# A minibinder against a DUF433 domain-containing protein

The target is a DUF433 domain-containing protein from Acidobacteriota.

Target sequence: MAQRKPSIKTKRGNPSTHEMVREIYEGKVYEYYPLGEYVVAARGVCGGRPTPKYTRMDARWVIGYLKLGRTAEDLAAAHGVPVEAIHEVVKLQSAYDYEKSYV

Starting binder: NIERLFDWLQEQLFRGFRELEKGKNLKEVLRRLDKIREVLRDIKRRIPKDYRFLAYEYRDLRREAKRRIRRQEQ

Co-folded model of the target and the binder:
Amino acid sequence: MAQRKPSIKTKRGNPSTHEMVREIYEGKVYEYYPLGEYVVAARGVCGGRPTPKYTRMDARWVIGYLKLGRTAEDLAAAHGVPVEAIHEVVKLQSAYDYEKSYV
Amino acid sequence: NIERLFDWLQEQLFRGFRELEKGKNLKEVLRRLDKIREVLRDIKRRIPKDYRFLAYEYRDLRREAKRRIRRQEQ
């Protein structure tokens, strides 16, 4: 089978290139689409809009806080996420519509 | 529904954040925060882990709004 789409660039939010992942996190089911290495769309979280994994940090207001001059390091420390997750929120703005539910 | 309440709170904090960014009606930011304080107490009681995500931003927004109001009255 050579339907090769794995590390393919720029198929925007297309479920056919992503599989829903299901895991147990802190004793509860956590179901999500990976959107990047750190950012997901998780069932029951922010209406299915993008967030850093295991958080309820709406990606929309992450961008808003950065525009007000909060640093990625400060946001990451304040909310207990890797700074790479904040950088990925910035990077993925071009690939995903942060107003959209993906779950 | 607690999930909708959480989403509503995030939206209110975003609105306050944007009001602060504009620098107008800083006292309106404080009134918004006062309005949502009781809802935050409900979140703390019902889903305390998720409360922490909101509580930090609530405190930070309130502190910054008060600081800017004091600066304007100086």

All structures and binding changes described here are computational predictions, not experimental observations.

## Helix 1 and the target's R56–W61 stretch

The first variant carries Q10→Y in the binder's helix 1, where the glutamine hydrogen-bonds to the backbone of target R56 and D58 and rests against target W61. Computed binding goes down sharply, and the binder can no longer be placed with confidence. A slim amide probably suits this backbone in a way a bulky phenol cannot, and Q10 stays.

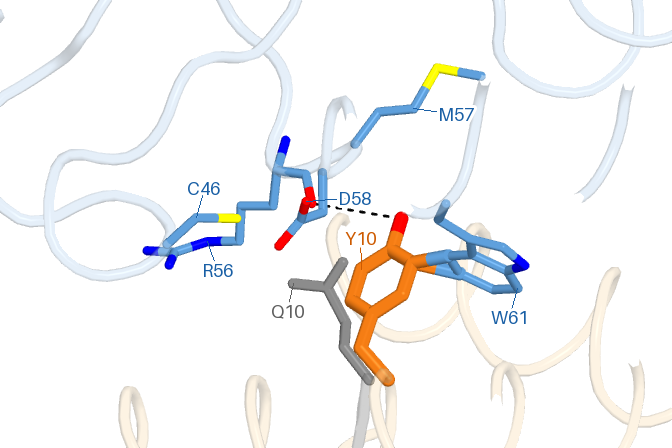
Q10→Y near target C46, R56, M57, D58 and W61, with the old side chain gray, the new one orange and target residues blue. Dashes in these pictures mark polar contacts in a single prediction; a bond that most other predictions lack is treated as absent in the text.

E11→R reverses the charge of the next binder residue, which has no steady contact with the target. Computed binding is essentially unchanged. The arginine reaches target W61 but also approaches the positive target R60, so a gain and a penalty may cancel. The starting design remains the running best.

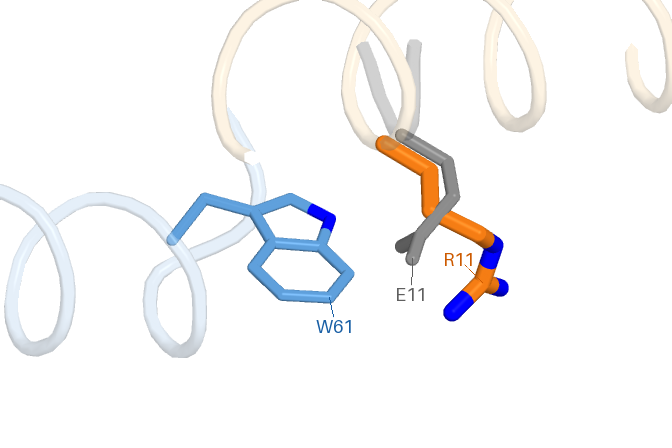
E11→R beside target W61, with the old binder laid onto the new pose.

F6→D replaces a helix 1 ring that lies against target R56. Computed binding goes down, and no reliable pose emerges. Although an acid could in principle pair with that arginine, the position seems to prefer a broad surface against it. The mutation is dropped.

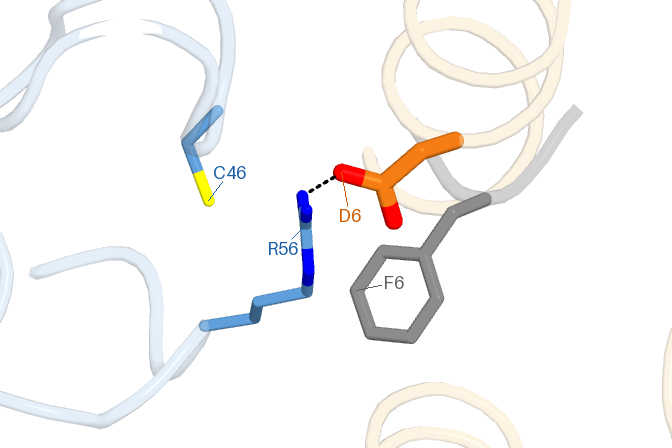
F6→D with target C46 and R56.

## The aromatic side chains of helices 1 and 3

F14→M and F53→I together replace a helix 1 ring touching target W61 and a helix 3 ring touching target T55. The pair sends computed binding down and is not kept. M14 lies against target R60 and W61, I53 only grazes target H79, and binder Q10 loses its hydrogen bond to target D58, though the backbone of binder E57 gains one to target Y65. The rings may fill these sites better, but the two effects cannot be separated.

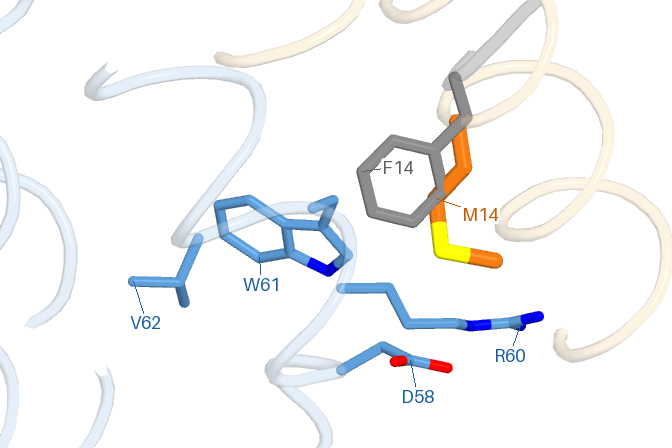
F14→M among target D58, R60, W61 and V62.

Farther along helix 1, F17→L changes a residue that leans on target Y65 and L68. Computed binding holds about level. In a shifted pose, the leucine keeps both partners and adds target W61 and G64. New contacts form elsewhere with target Y65 and K67, while binder Q10 loses target D58 and W61, and binder E57 loses its salt bridge to target R70. It looks like an even trade, and the running best keeps F17.

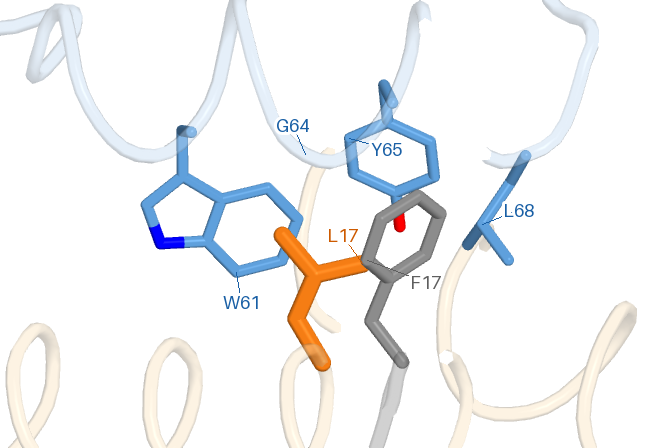
F17→L with target W61, G64, Y65 and L68.

F6→W returns to the binder ring lying against target R56. Computed binding goes up markedly, and this variant becomes the running best. The tryptophan still covers R56 and now also hydrogen-bonds to its backbone. An indole offers both a wide face and an NH donor, which plausibly explains its advantage over phenylalanine and aspartate. Elsewhere, the backbone of binder F14 gains a hydrogen bond to target Y65, binder F53 trades target T55 for A78, and binder E3 loses its salt bridge to target R56.

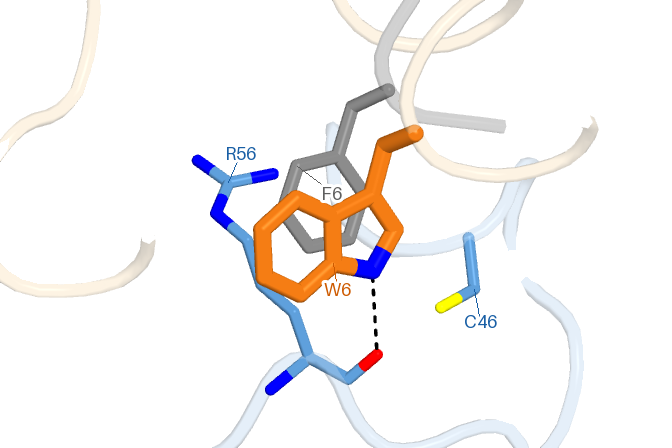
F6→W beside target C46 and R56.

With W6 in place, R18→F alters a helix 1 contact with target L68, and F53→L alters the ring resting on target A78 and H79. Computed binding goes down, so neither is retained. F18 still meets L68, whereas L53 merely brushes A78. Poorer packing at position 53 is a reasonable suspect, though neither mutation is tested alone.

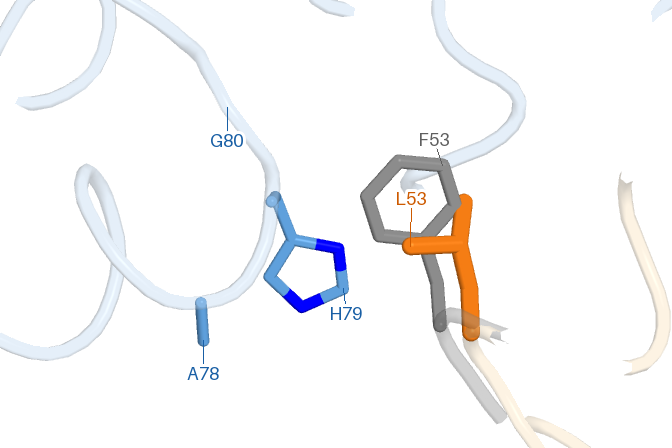
F53→L near target A78, H79 and G80.

## Charged residues around target R56 and W61

D50→N neutralizes a helix 3 aspartate that sits against target R56 and forms a salt bridge with it. The result is a steep fall in computed binding, with no dependable placement of the binder. Asparagine is nearly the same size, so the negative charge is probably what matters. D50 stays.

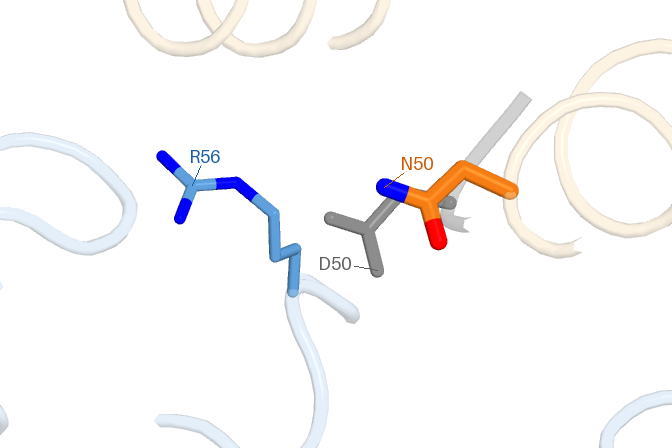
D50→N next to target R56.

E11→D shortens a binder side chain that, in the running best, touches target W61. Computed binding goes far down, and the mutation is discarded. The aspartate still touches W61, and binder E3 regains its salt bridge, but binder F14 loses its backbone hydrogen bond to target Y65 and binder F53 leaves target A78. The local contacts do not explain so large a drop; aspartate's low helix propensity may contribute.

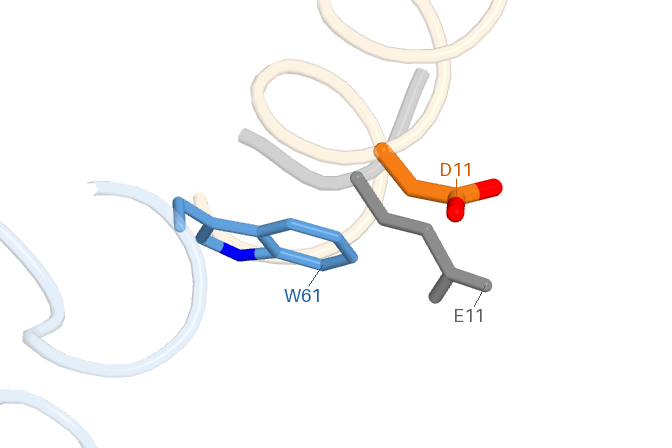
E11→D against target W61.

The next variant combines D7→P and F14→Y in helix 1. D7 forms a salt bridge with target R49 while lying near the like-charged target D58, and F14 nestles among target W61, G64, Y65 and L68. Computed binding drops heavily, leaving no trustworthy pose, and both are set aside. Proline removes the charge and may distort the helix, while the added hydroxyl may fit poorly in a largely nonpolar site. Either could be responsible.

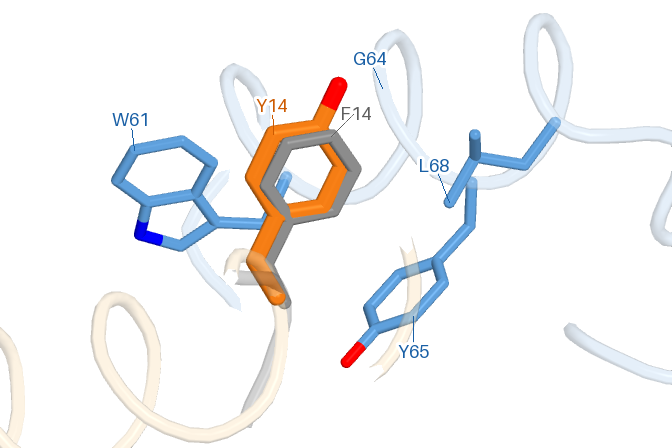
F14→Y among target W61, G64, Y65 and L68, with the variant laid onto the earlier design's pose.

W6→R and Q10→D change the binder residues that hydrogen-bond to the backbone of target R56, with Q10 also reaching target D58 and W61. Together they take computed binding down a long way, and the running best stands. The binder adopts a different pose, with R6 against the positive R56 and D10 near the negative D58. Neither makes the old backbone hydrogen bonds, and charge repulsion probably adds to that loss.

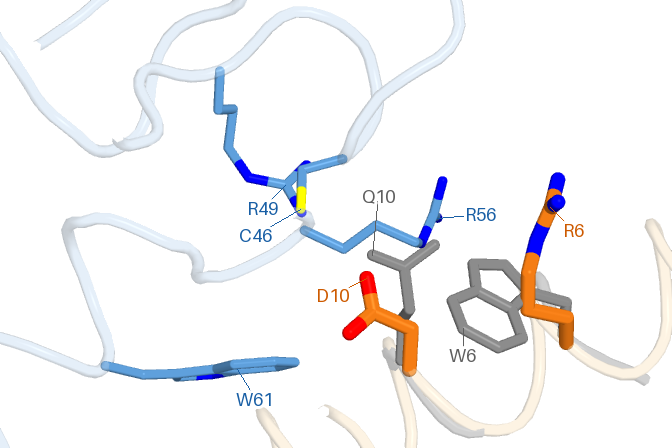
Q10→D and W6→R with target C46, R49, R56 and W61, the old binder laid onto the new pose.

E11→R now comes paired with E21→V, both in helix 1. E11 touches target W61, and E21 just skims target L68. Computed binding goes up, and both mutations join W6 in the running best. R11 and V21 make much the same contacts as the glutamates did. Elsewhere, binder E3 gains a hydrogen bond to the backbone of target C46 and recovers its salt bridge to target R56, while binder F17 gains contact with target L68. Helix 1 may simply seat better. Since E11→R alone made little difference in the starting design, the gain could come from V21, from the pair, or from R11 in the presence of W6.

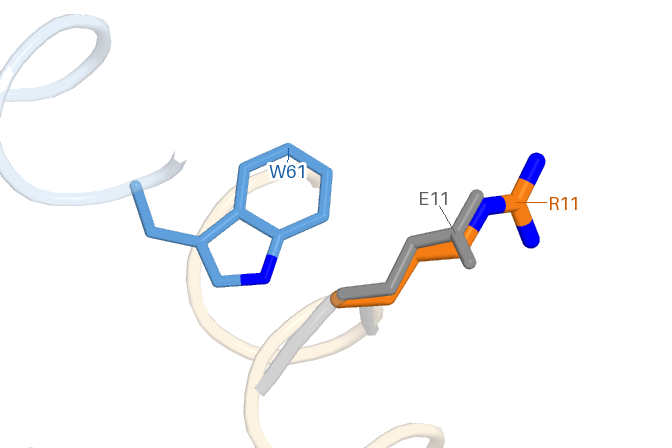
E11→R alongside target W61.

## The target's Y65, R70 and H79 patch

F14→V and E57→H alter helices 1 and 3 at once. F14 sits among target W61, G64, Y65 and L68, while E57 forms a salt bridge with target R70 and a hydrogen bond with target H79. Computed binding goes down steeply, and the pose becomes uncertain. Valine is probably too short to replace the ring, and histidine lacks the negative charge, but their shares of the loss are unknown. Neither is kept.

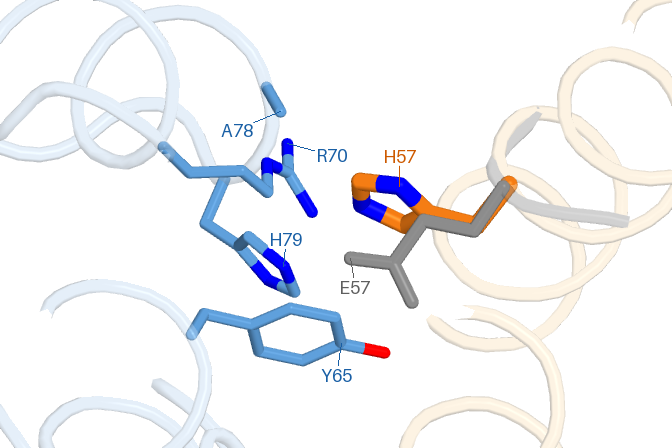
E57→H near target Y65, R70, A78 and H79, with the variant laid onto the earlier design's pose.

Another variant pairs F17→L with E57→H. Binder F17 now contacts target Y65, L68 and R70, the last also being E57's salt-bridge partner. A large fall in computed binding follows, leaving the running best unchanged. The binder docks differently, with L17 against target W61, G64, Y65, L68 and Y102. H57 touches target W61, Y65 and H79 and hydrogen-bonds to Y65. F17→L was tolerated earlier, which points toward the histidine, although that was in a different background.

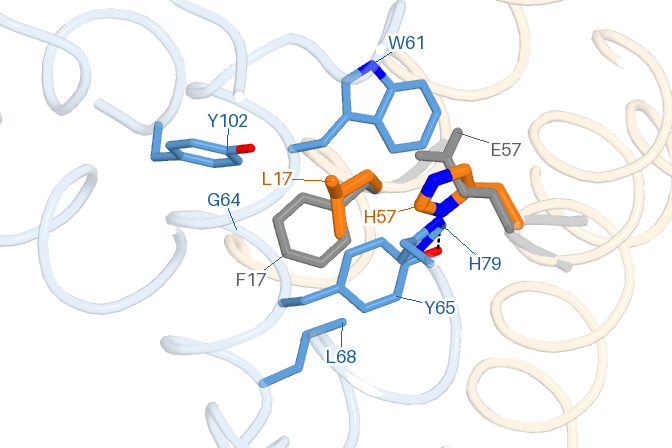
F17→L and E57→H with target W61, G64, Y65, L68, H79 and Y102, the old binder laid onto the new pose.

Within helix 3, E57→H is combined with D60→A, changing the partner of target R70 and H79 along with a residue that has no lasting target contact. Computed binding goes down sharply here too, and the pair is dropped. H57 lies against target Y65 and hydrogen-bonds to R70, which A60 scarcely reaches. That bond may be a poor substitute for a salt bridge, though removing the second acid could also matter.

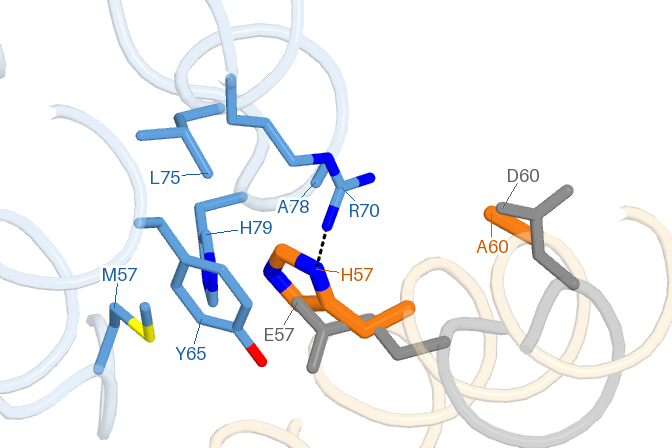
E57→H and D60→A with target M57, Y65, R70, L75, A78 and H79.

E57→D, on its own, shortens the binder acid that spans target R70 and H79. Computed binding goes down by a wide margin, so E57 stays. In a shifted pose, the aspartate touches target W61 and Y65 and hydrogen-bonds to Y65 and H79, but makes no salt bridge to R70. Binder E3 also loses its bonds to target C46 and R56, and binder W6 its hydrogen bond to the R56 backbone. Charge alone seems insufficient: glutamate's reach probably lets helix 3 engage while helix 1 stays seated.

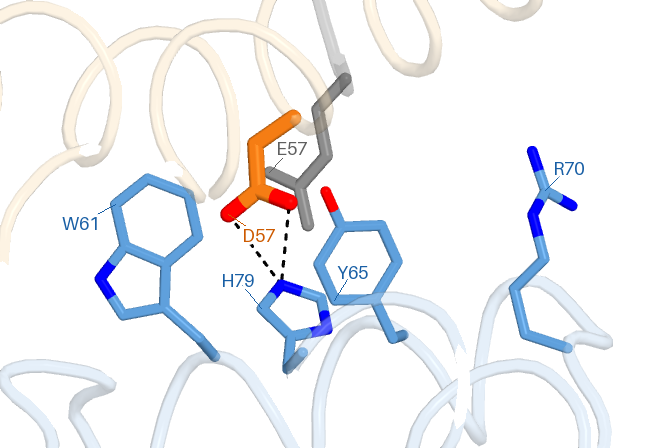
E57→D among target W61, Y65, R70 and H79.

## The interface as a whole

The best design overall carries F6→W, E11→R and E21→V. Its computed binding is far above that of the start, and its interface is predicted with confidence.

Final binder: NIERLWDWLQRQLFRGFRELVKGKNLKEVLRRLDKIREVLRDIKRRIPKDYRFLAYEYRDLRREAKRRIRRQEQ

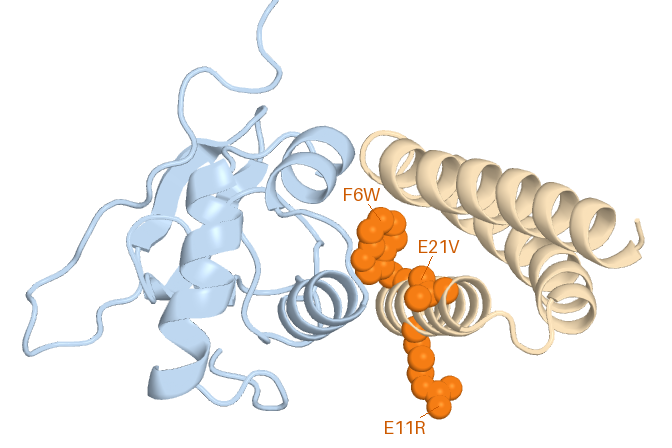
The final complex, with the target pale blue, the binder pale orange and the side chains that differ from the start shown as orange spheres.

The predictions favor a binder that surrounds target R56. That means tryptophan at position 6 for packing and a backbone hydrogen bond, glutamine at 10 for the backbone of target R56 and D58, and a negative charge at 50. Binder E3, D7 and K49 add salt bridges to target R56, R49 and E26, respectively, though none is tested alone.

They also favor glutamate at binder position 57, long enough to reach both target R70 and H79. Phenylalanine appears to suit position 14, against target W61, G64, Y65 and L68, and position 53, against target A78 and H79, although that evidence comes from paired mutations. Position 17 accepts phenylalanine or leucine in the starting design, and R11 with V21 is favored as a pair.

The changes to avoid, by these predictions, are putting tyrosine at 10 or aspartate at 6, neutralizing D50, and shortening glutamate to aspartate at 11 or 57. The paired mutations also argue against histidine at 57, proline within helix 1, smaller side chains at 14 and 53, and new like charges facing target R56 and D58.